# Fitting a minibinder to a β-sheet surface of a DUF3168 protein

An exposed β-sheet offers a binder backbone groups that seek hydrogen bonds, along with a mixture of greasy and charged side chains. The chemical problem is to satisfy them with one rigid shape. The target here was a DUF3168 domain-containing protein from Roseibium, and the binder had 80 residues.

Target sequence: MSGPSAELALRKALLARLNGSGVLSAQMGPEGICDVPARGQAFPFLSLEALGSKPLLSDPSEGLVHDLRLQVLSRAPSRDEVLTLMEEASGQILDGALTLDGHHLVGLQLSGRSTALMRDGRTFRGVIELRAVTEPLV

Starting binder: SNSPSVEVDPDGRTVTERYVDETKAGLNKILERWRKNALQELKAKGTLSPEERARIKRIKRVLKKLKKERKRAEEEEARQ

The predicted pose of the binder on its target:
Amino acid sequence: MSGPSAELALRKALLARLNGSGVLSAQMGPEGICDVPARGQAFPFLSLEALGSKPLLSDPSEGLVHDLRLQVLSRAPSRDEVLTLMEEASGQILDGALTLDGHHLVGLQLSGRSTALMRDGRTFRGVIELRAVTEPLV
Amino acid sequence: SNSPSVEVDPDGRTVTERYVDETKAGLNKILERWRKNALQELKAKGTLSPEERARIKRIKRVLKKLKKERKRAEEEEARQ
Repeated sequence: MSGPSAELALRKALLARLNGSGVLSAQMGPEGICDVPARGQAFPFLSLEALGSKPLLSDPSEGLVHDLRLQVLSRAPSRDEVLTLMEEASGQILDGALTLDGHHLVGLQLSGRSTALMRDGRTFRGVIELRAVTEPLV
Repeated sequence: SNSPSVEVDPDGRTVTERYVDETKAGLNKILERWRKNALQELKAKGTLSPEERARIKRIKRVLKKLKKERKRAEEEEARQ
């Protein structure tokens, strides 16, 4: 009866999908796609910045809506690298159904993205916003 | 509407693209579409497992609730 929460299952599936990309792994290295970046994390890297979930209707058994935010950080001389990595990550996430442990992924879409030069004048931050709907298997 | 829009911060440091209607009506339309798509995919398989048949029933129930909520919202808007 018990299994992982929809939030945990979704988080794990997203990171696994991104870690399974040979293209992203070659560009970021084996530790560059992470949940929480380590102190001194090498650039560029991608991490899951936030995940929020709420019931689809009135009862979680009817499904959950999730809003997620991923970030990509880059120290390249222009925003070209962060834009390229965002496009690759978005493509990997949306290229086929994700398998969630204990849940159906009803839908997943790119809801927005943004880029900014951070206050240090050196780091570009890309944000990928996603919206997902899940329902329990049983 | 799912048309993207692009904003540039006046100082040029931030570029934002938004791809979805974030209103309640927009969210409800997306949710109905996704549930209809899932139902169509299951029906297209031909032979279904007992678990898949149970999922069809659940999807139909949720779709009925979502349509009812959208109809109620549209009627309330028309009264204003």

All structures were modelled, and computation rather than experiment decided whether a mutation strengthened, weakened or maintained binding.

The binder's second strand paired with a target strand, while its two helices covered the neighbouring surface. Each mutant was made from the best design so far, the incumbent, and compared with it. Mutations always refer to the binder, and target residues are identified as such.

## Glu17 to Gln

Glu17, in the second strand, met target Arg113 through a backbone hydrogen bond, packing and a salt bridge. Gln kept its shape but removed its charge. Predicted binding was essentially unchanged, and the incumbent stayed. The mutant could not be docked reliably, so its contacts were unknown, but the result hinted that the charge was dispensable.

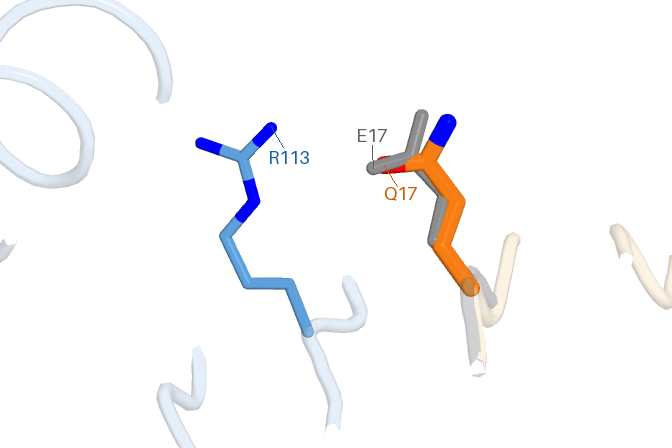
Glu17 to Gln beside target Arg113, with the old side chain gray, the new one orange and target residues blue. Only one of the repeated predictions is pictured each time, with dashes for its possible hydrogen bonds; the text counts only contacts that most of the models share.

## Arg58 to Tyr

Arg58, in the second helix, formed a salt bridge with target Glu135. The predicted effect of Tyr was negative. No dependable model of the complex emerged, though a neutral ring could not have reproduced the charge pairing.

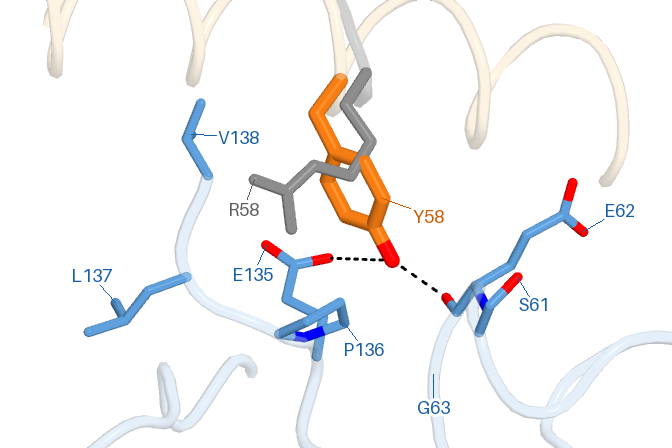
Arg58 to Tyr, with target residues including Glu62, Glu135 and Pro136.

## Lys65 to Val

Further along that helix, Lys65 lay against target Leu57 and paired with target Glu62. The Val mutant was a poorer predicted binder. Its placement was uncertain, but Val is short, uncharged and less suited to helices, any of which could have mattered.

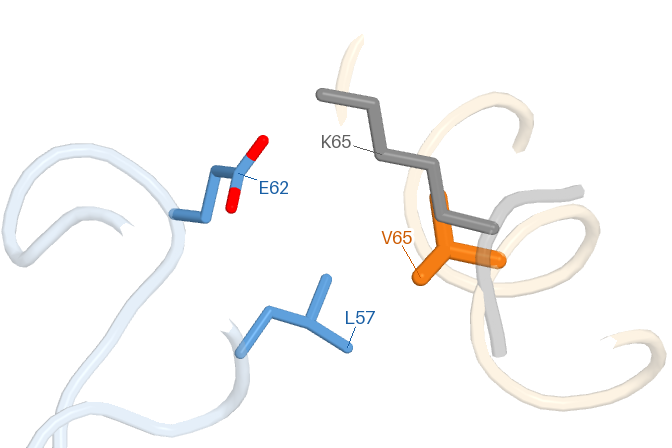
Lys65 to Val, overlaid on the earlier design's pose, with target Leu57 and Glu62.

## Trp34 to Tyr

Trp34, in the first helix, covered target Val106, Gly107, Leu108, Gln109 and Val133. Substituting Tyr was predicted to diminish binding, and left the binder's position in doubt. Glycine leaves a hollow in a sheet, and the broad indole plausibly filled this one better than a single ring could.

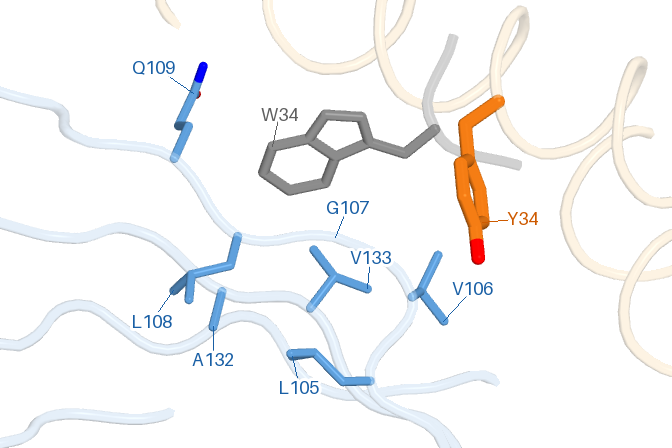
Trp34 to Tyr, overlaid on the earlier design's pose, with target residues including Val106, Gly107, Gln109 and Val133.

## Glu69 to Asp

Glu69, in the second helix, only grazed target Leu57. Shortening it to Asp had a negative predicted effect and gave no trustworthy arrangement. So faint a contact did not explain the loss, although Asp's weaker preference for helices may have contributed.

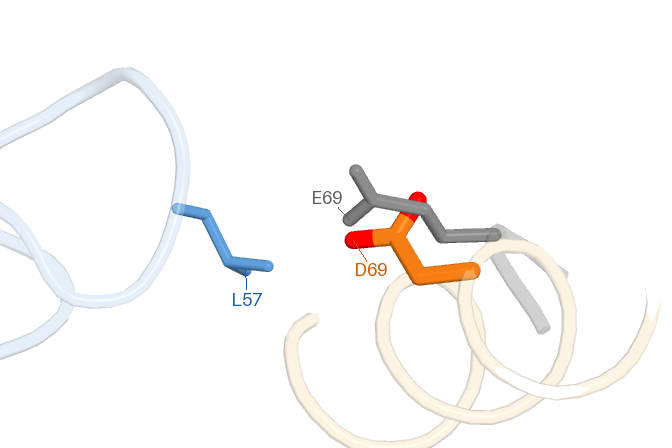
Glu69 to Asp near target Leu57.

## Val62 to Ile

Val62, in the second helix, rested against target Glu62. With Ile, predicted binding stayed about level, and the mutation was not retained. Ile touched the same residue, while binder Glu17 lost its packing against target Arg113. The extra carbon apparently found nothing useful to cover.

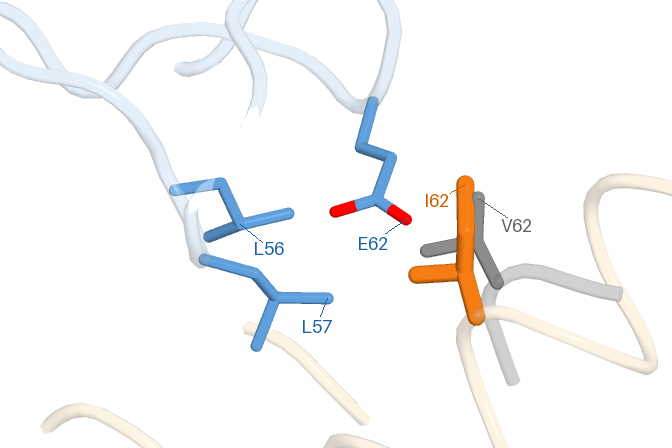
Val62 to Ile, with target Leu56, Leu57 and Glu62.

## Arg13 to Ile

Arg13, in a loop, hydrogen-bonded to the backbones of target Leu117 and Met118. The predicted effect of Ile was neutral, so Arg stayed. Those bonds gave way to one between the Ile backbone and target Arg79, and binder Glu17 again lost its packing. This end of the strand pairing seemed to depend little on the side chain.

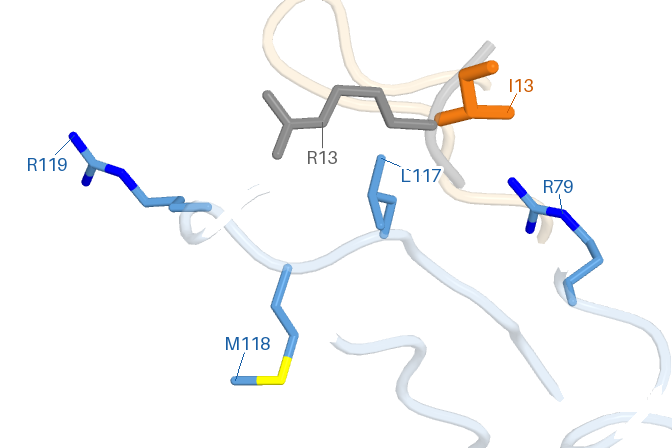
Arg13 to Ile, with target Arg79, Leu117, Met118 and Arg119.

## Arg35 to Gly

From the first helix, Arg35 touched target Val106, formed a salt bridge with target Glu135 and hydrogen-bonded to the backbone of target Glu62. Gly was predicted to diminish binding. The complex could not be modelled with confidence, but deleting the side chain presumably left a gap and may have loosened the helix.

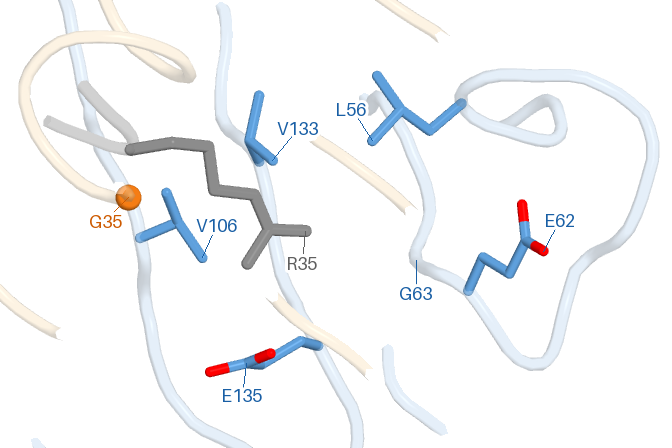
Arg35 to Gly, with target residues including Glu62, Val106 and Glu135.

## Glu17 to Lys

This mutation reversed the charge that paired with target Arg113. The mutant was a comparable predicted binder, and the starting design remained the incumbent. The backbone hydrogen bond survived even with two positive charges close together. Together with the Gln result, this suggested that the main chain mattered more here than the salt bridge.

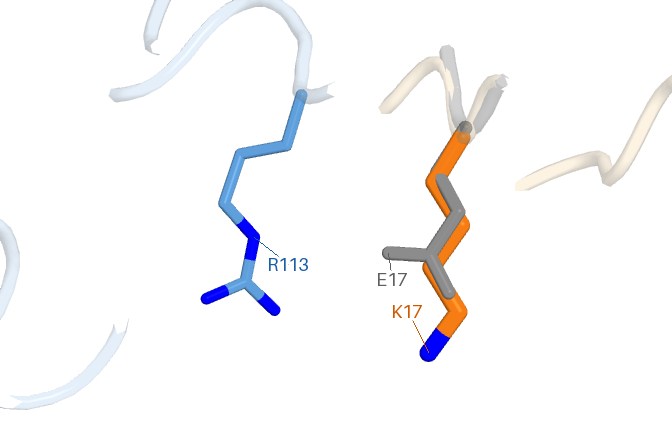
Glu17 to Lys beside target Arg113.

## Leu31 to Tyr

Leu31, in the first helix, contacted target Leu56 and Val133. Tyr was predicted to boost binding greatly, and this mutant became the incumbent. The ring kept both contacts and also reached target Val65 and Arg131. Elsewhere, binder Glu22 gained a salt bridge to target Arg131 and binder Leu66 met target Leu56, while binder Glu17 lost its packing. Leu had probably underfilled a largely hydrophobic patch that could accept a longer, flatter side chain.

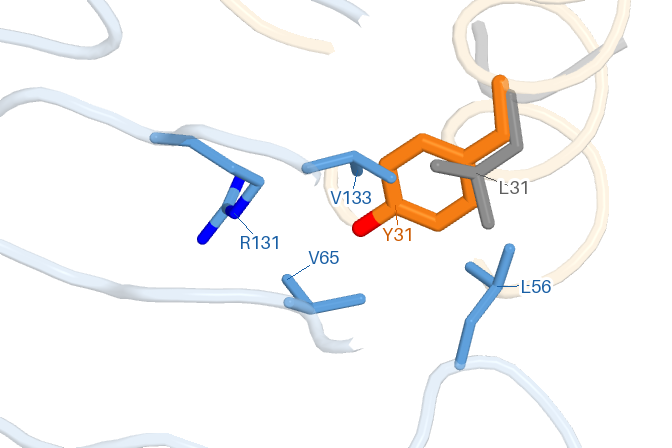
Leu31 to Tyr, with target Leu56, Val65, Arg131 and Val133.

## Arg35 to Ser

In the new incumbent, Arg35 still engaged target Glu62, Val106 and Glu135. The predicted effect of Ser was strongly negative. Ser scarcely reached target Val106, and the disturbance spread: binder Tyr31 left target Val65, binder Ile30 left target Gln109, and binder Glu22 exchanged its salt bridge for proximity to the like-charged target Glu129. New contacts from binder Arg18 and Leu27 evidently did not compensate. Like Gly, Ser was probably too small to seat the helix.

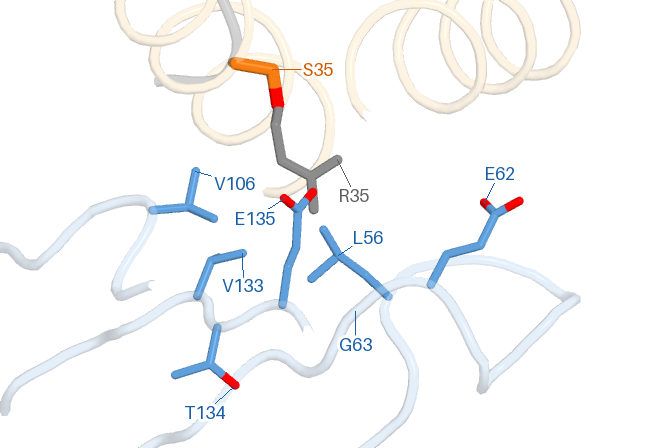
Arg35 to Ser, with target residues including Leu56, Glu62, Val106 and Glu135.

## Arg55 to Asn

Arg55, in the second helix, leaned on target His104 and paired with target Glu135. The Asn mutant was a far poorer predicted binder. Asn made no lasting contact, and the binder adopted a different orientation. The long, positive side chain had likely helped to anchor the helix.

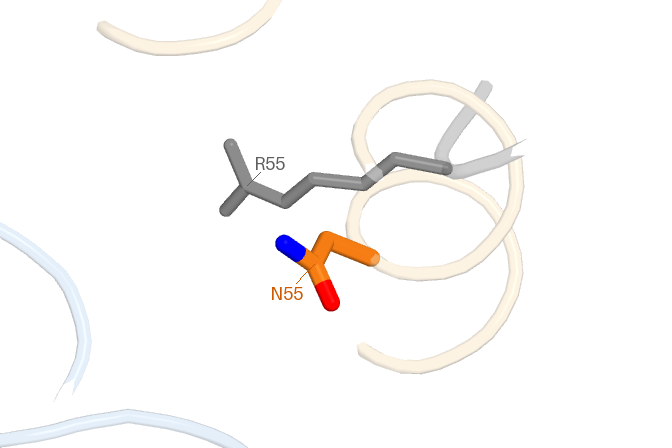
Arg55 to Asn, with the old binder overlaid on the new pose and no target residue near enough to draw.

## Tyr31 to His

Tyr31 spanned target Leu56, Val65, Arg131 and Val133. Exchanging it for His was predicted to diminish binding. His retained only target Leu56, and binder Trp34 lost touch with target Val106. An aromatic ring alone was apparently insufficient, as the smaller, more polar imidazole did not cover the patch.

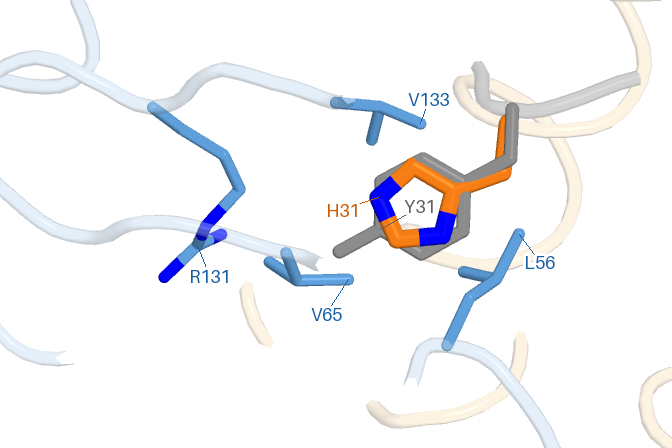
Tyr31 to His, with target Leu56, Val65, Arg131 and Val133.

## Val20 to Lys

Val20, in the loop after the second strand, sat against target Ser111. For Lys, the predicted effect was negative. It found no stable partner, and neighbouring binder Tyr19 lost its hydrogen bonds to target Ser111 and Arg113. The compact, branched Val may have held the backbone in shape for strand pairing.

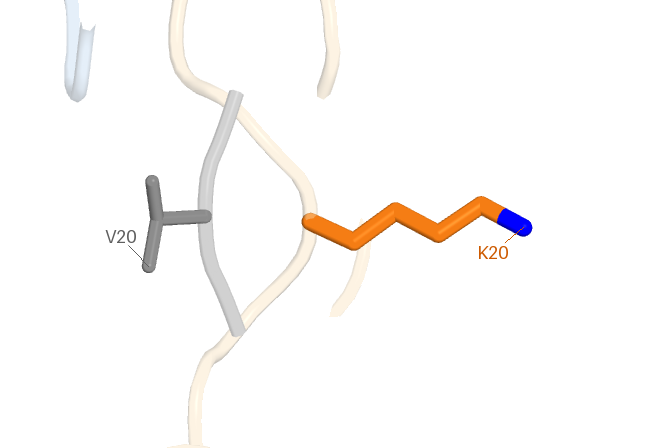
Val20 to Lys, with the old binder overlaid on the new pose and no target residue near enough to draw.

## Arg35 to Tyr

Here Arg35, with its contacts to target Glu62, Val106 and Glu135, gave way to an aromatic residue. The mutant was a better predicted binder and became the incumbent, carrying Tyr at both 31 and 35. The new ring lay against target Leu56, Val106 and Val133. In the second helix, binder Arg61 and Lys65 gained contacts with target Glu62, and binder Val62 met target Leu57. Read alongside Gly and Ser, this suggested that position 35 needed bulk more than charge, and that hydrophobic packing could outweigh the lost salt bridge.

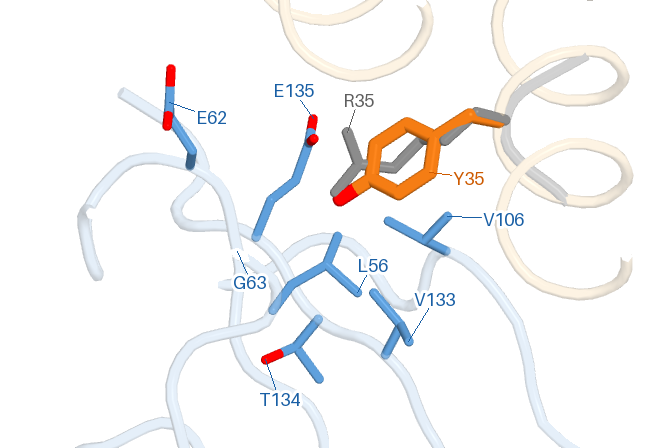
Arg35 to Tyr, with target residues including Leu56, Val106, Val133 and Glu135.

## Val62 to Ile with Tyr31 and Tyr35

Val62 now touched both target Leu57 and target Glu62. Changing it to Ile left predicted binding about the same, and Val was kept. Ile had the same partners, and a new hydrogen bond from binder Tyr35 to target Glu135 brought no clear advantage. Either branched side chain seemed to fit.

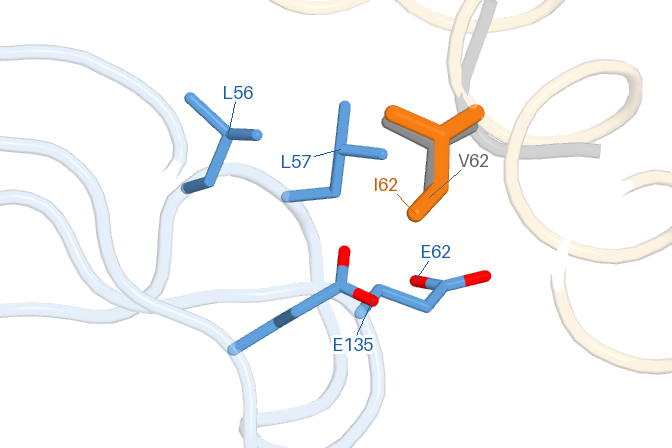
Val62 to Ile, with target Leu56, Leu57, Glu62 and Glu135.

## What the target wants from a binder

The best design combined Leu31 to Tyr with Arg35 to Tyr. It had a confidently modelled interface and was a far better predicted binder than the starting design.

Final binder: SNSPSVEVDPDGRTVTERYVDETKAGLNKIYERWYKNALQELKAKGTLSPEERARIKRIKRVLKKLKKERKRAEEEEARQ

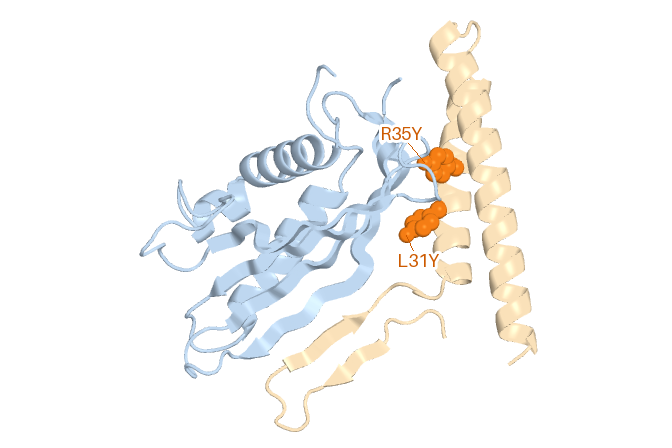
The whole final complex, with the target pale blue, the binder pale orange and side chains that differ from the start as orange spheres.

The predictions favored large aromatic side chains on one face of the first helix. Binder Tyr31, Trp34 and Tyr35 all converged on target Val133 and together covered target Leu56, Val65, Val106 and Gly107. Smaller residues were disfavored: Leu or His at 31, Tyr at 34, and Gly or Ser at 35.

On the second helix, the predictions favored long, positive side chains, with binder Arg55 and Arg58 facing target Glu135 and binder Lys65 facing target Glu62. Each neutral replacement tried at these positions lowered predicted binding, as did shortening binder Glu69 to Asp. Binder position 62 accepted Val or Ile.

Along target Ser111 to Leu117, the predictions favored preserving the backbone pairing made by binder residues 13, 15, 17 and 19. The side chains at 13 and 17 could vary, even to the point of charge reversal at 17, but binder position 20 was better served by compact Val than by Lys.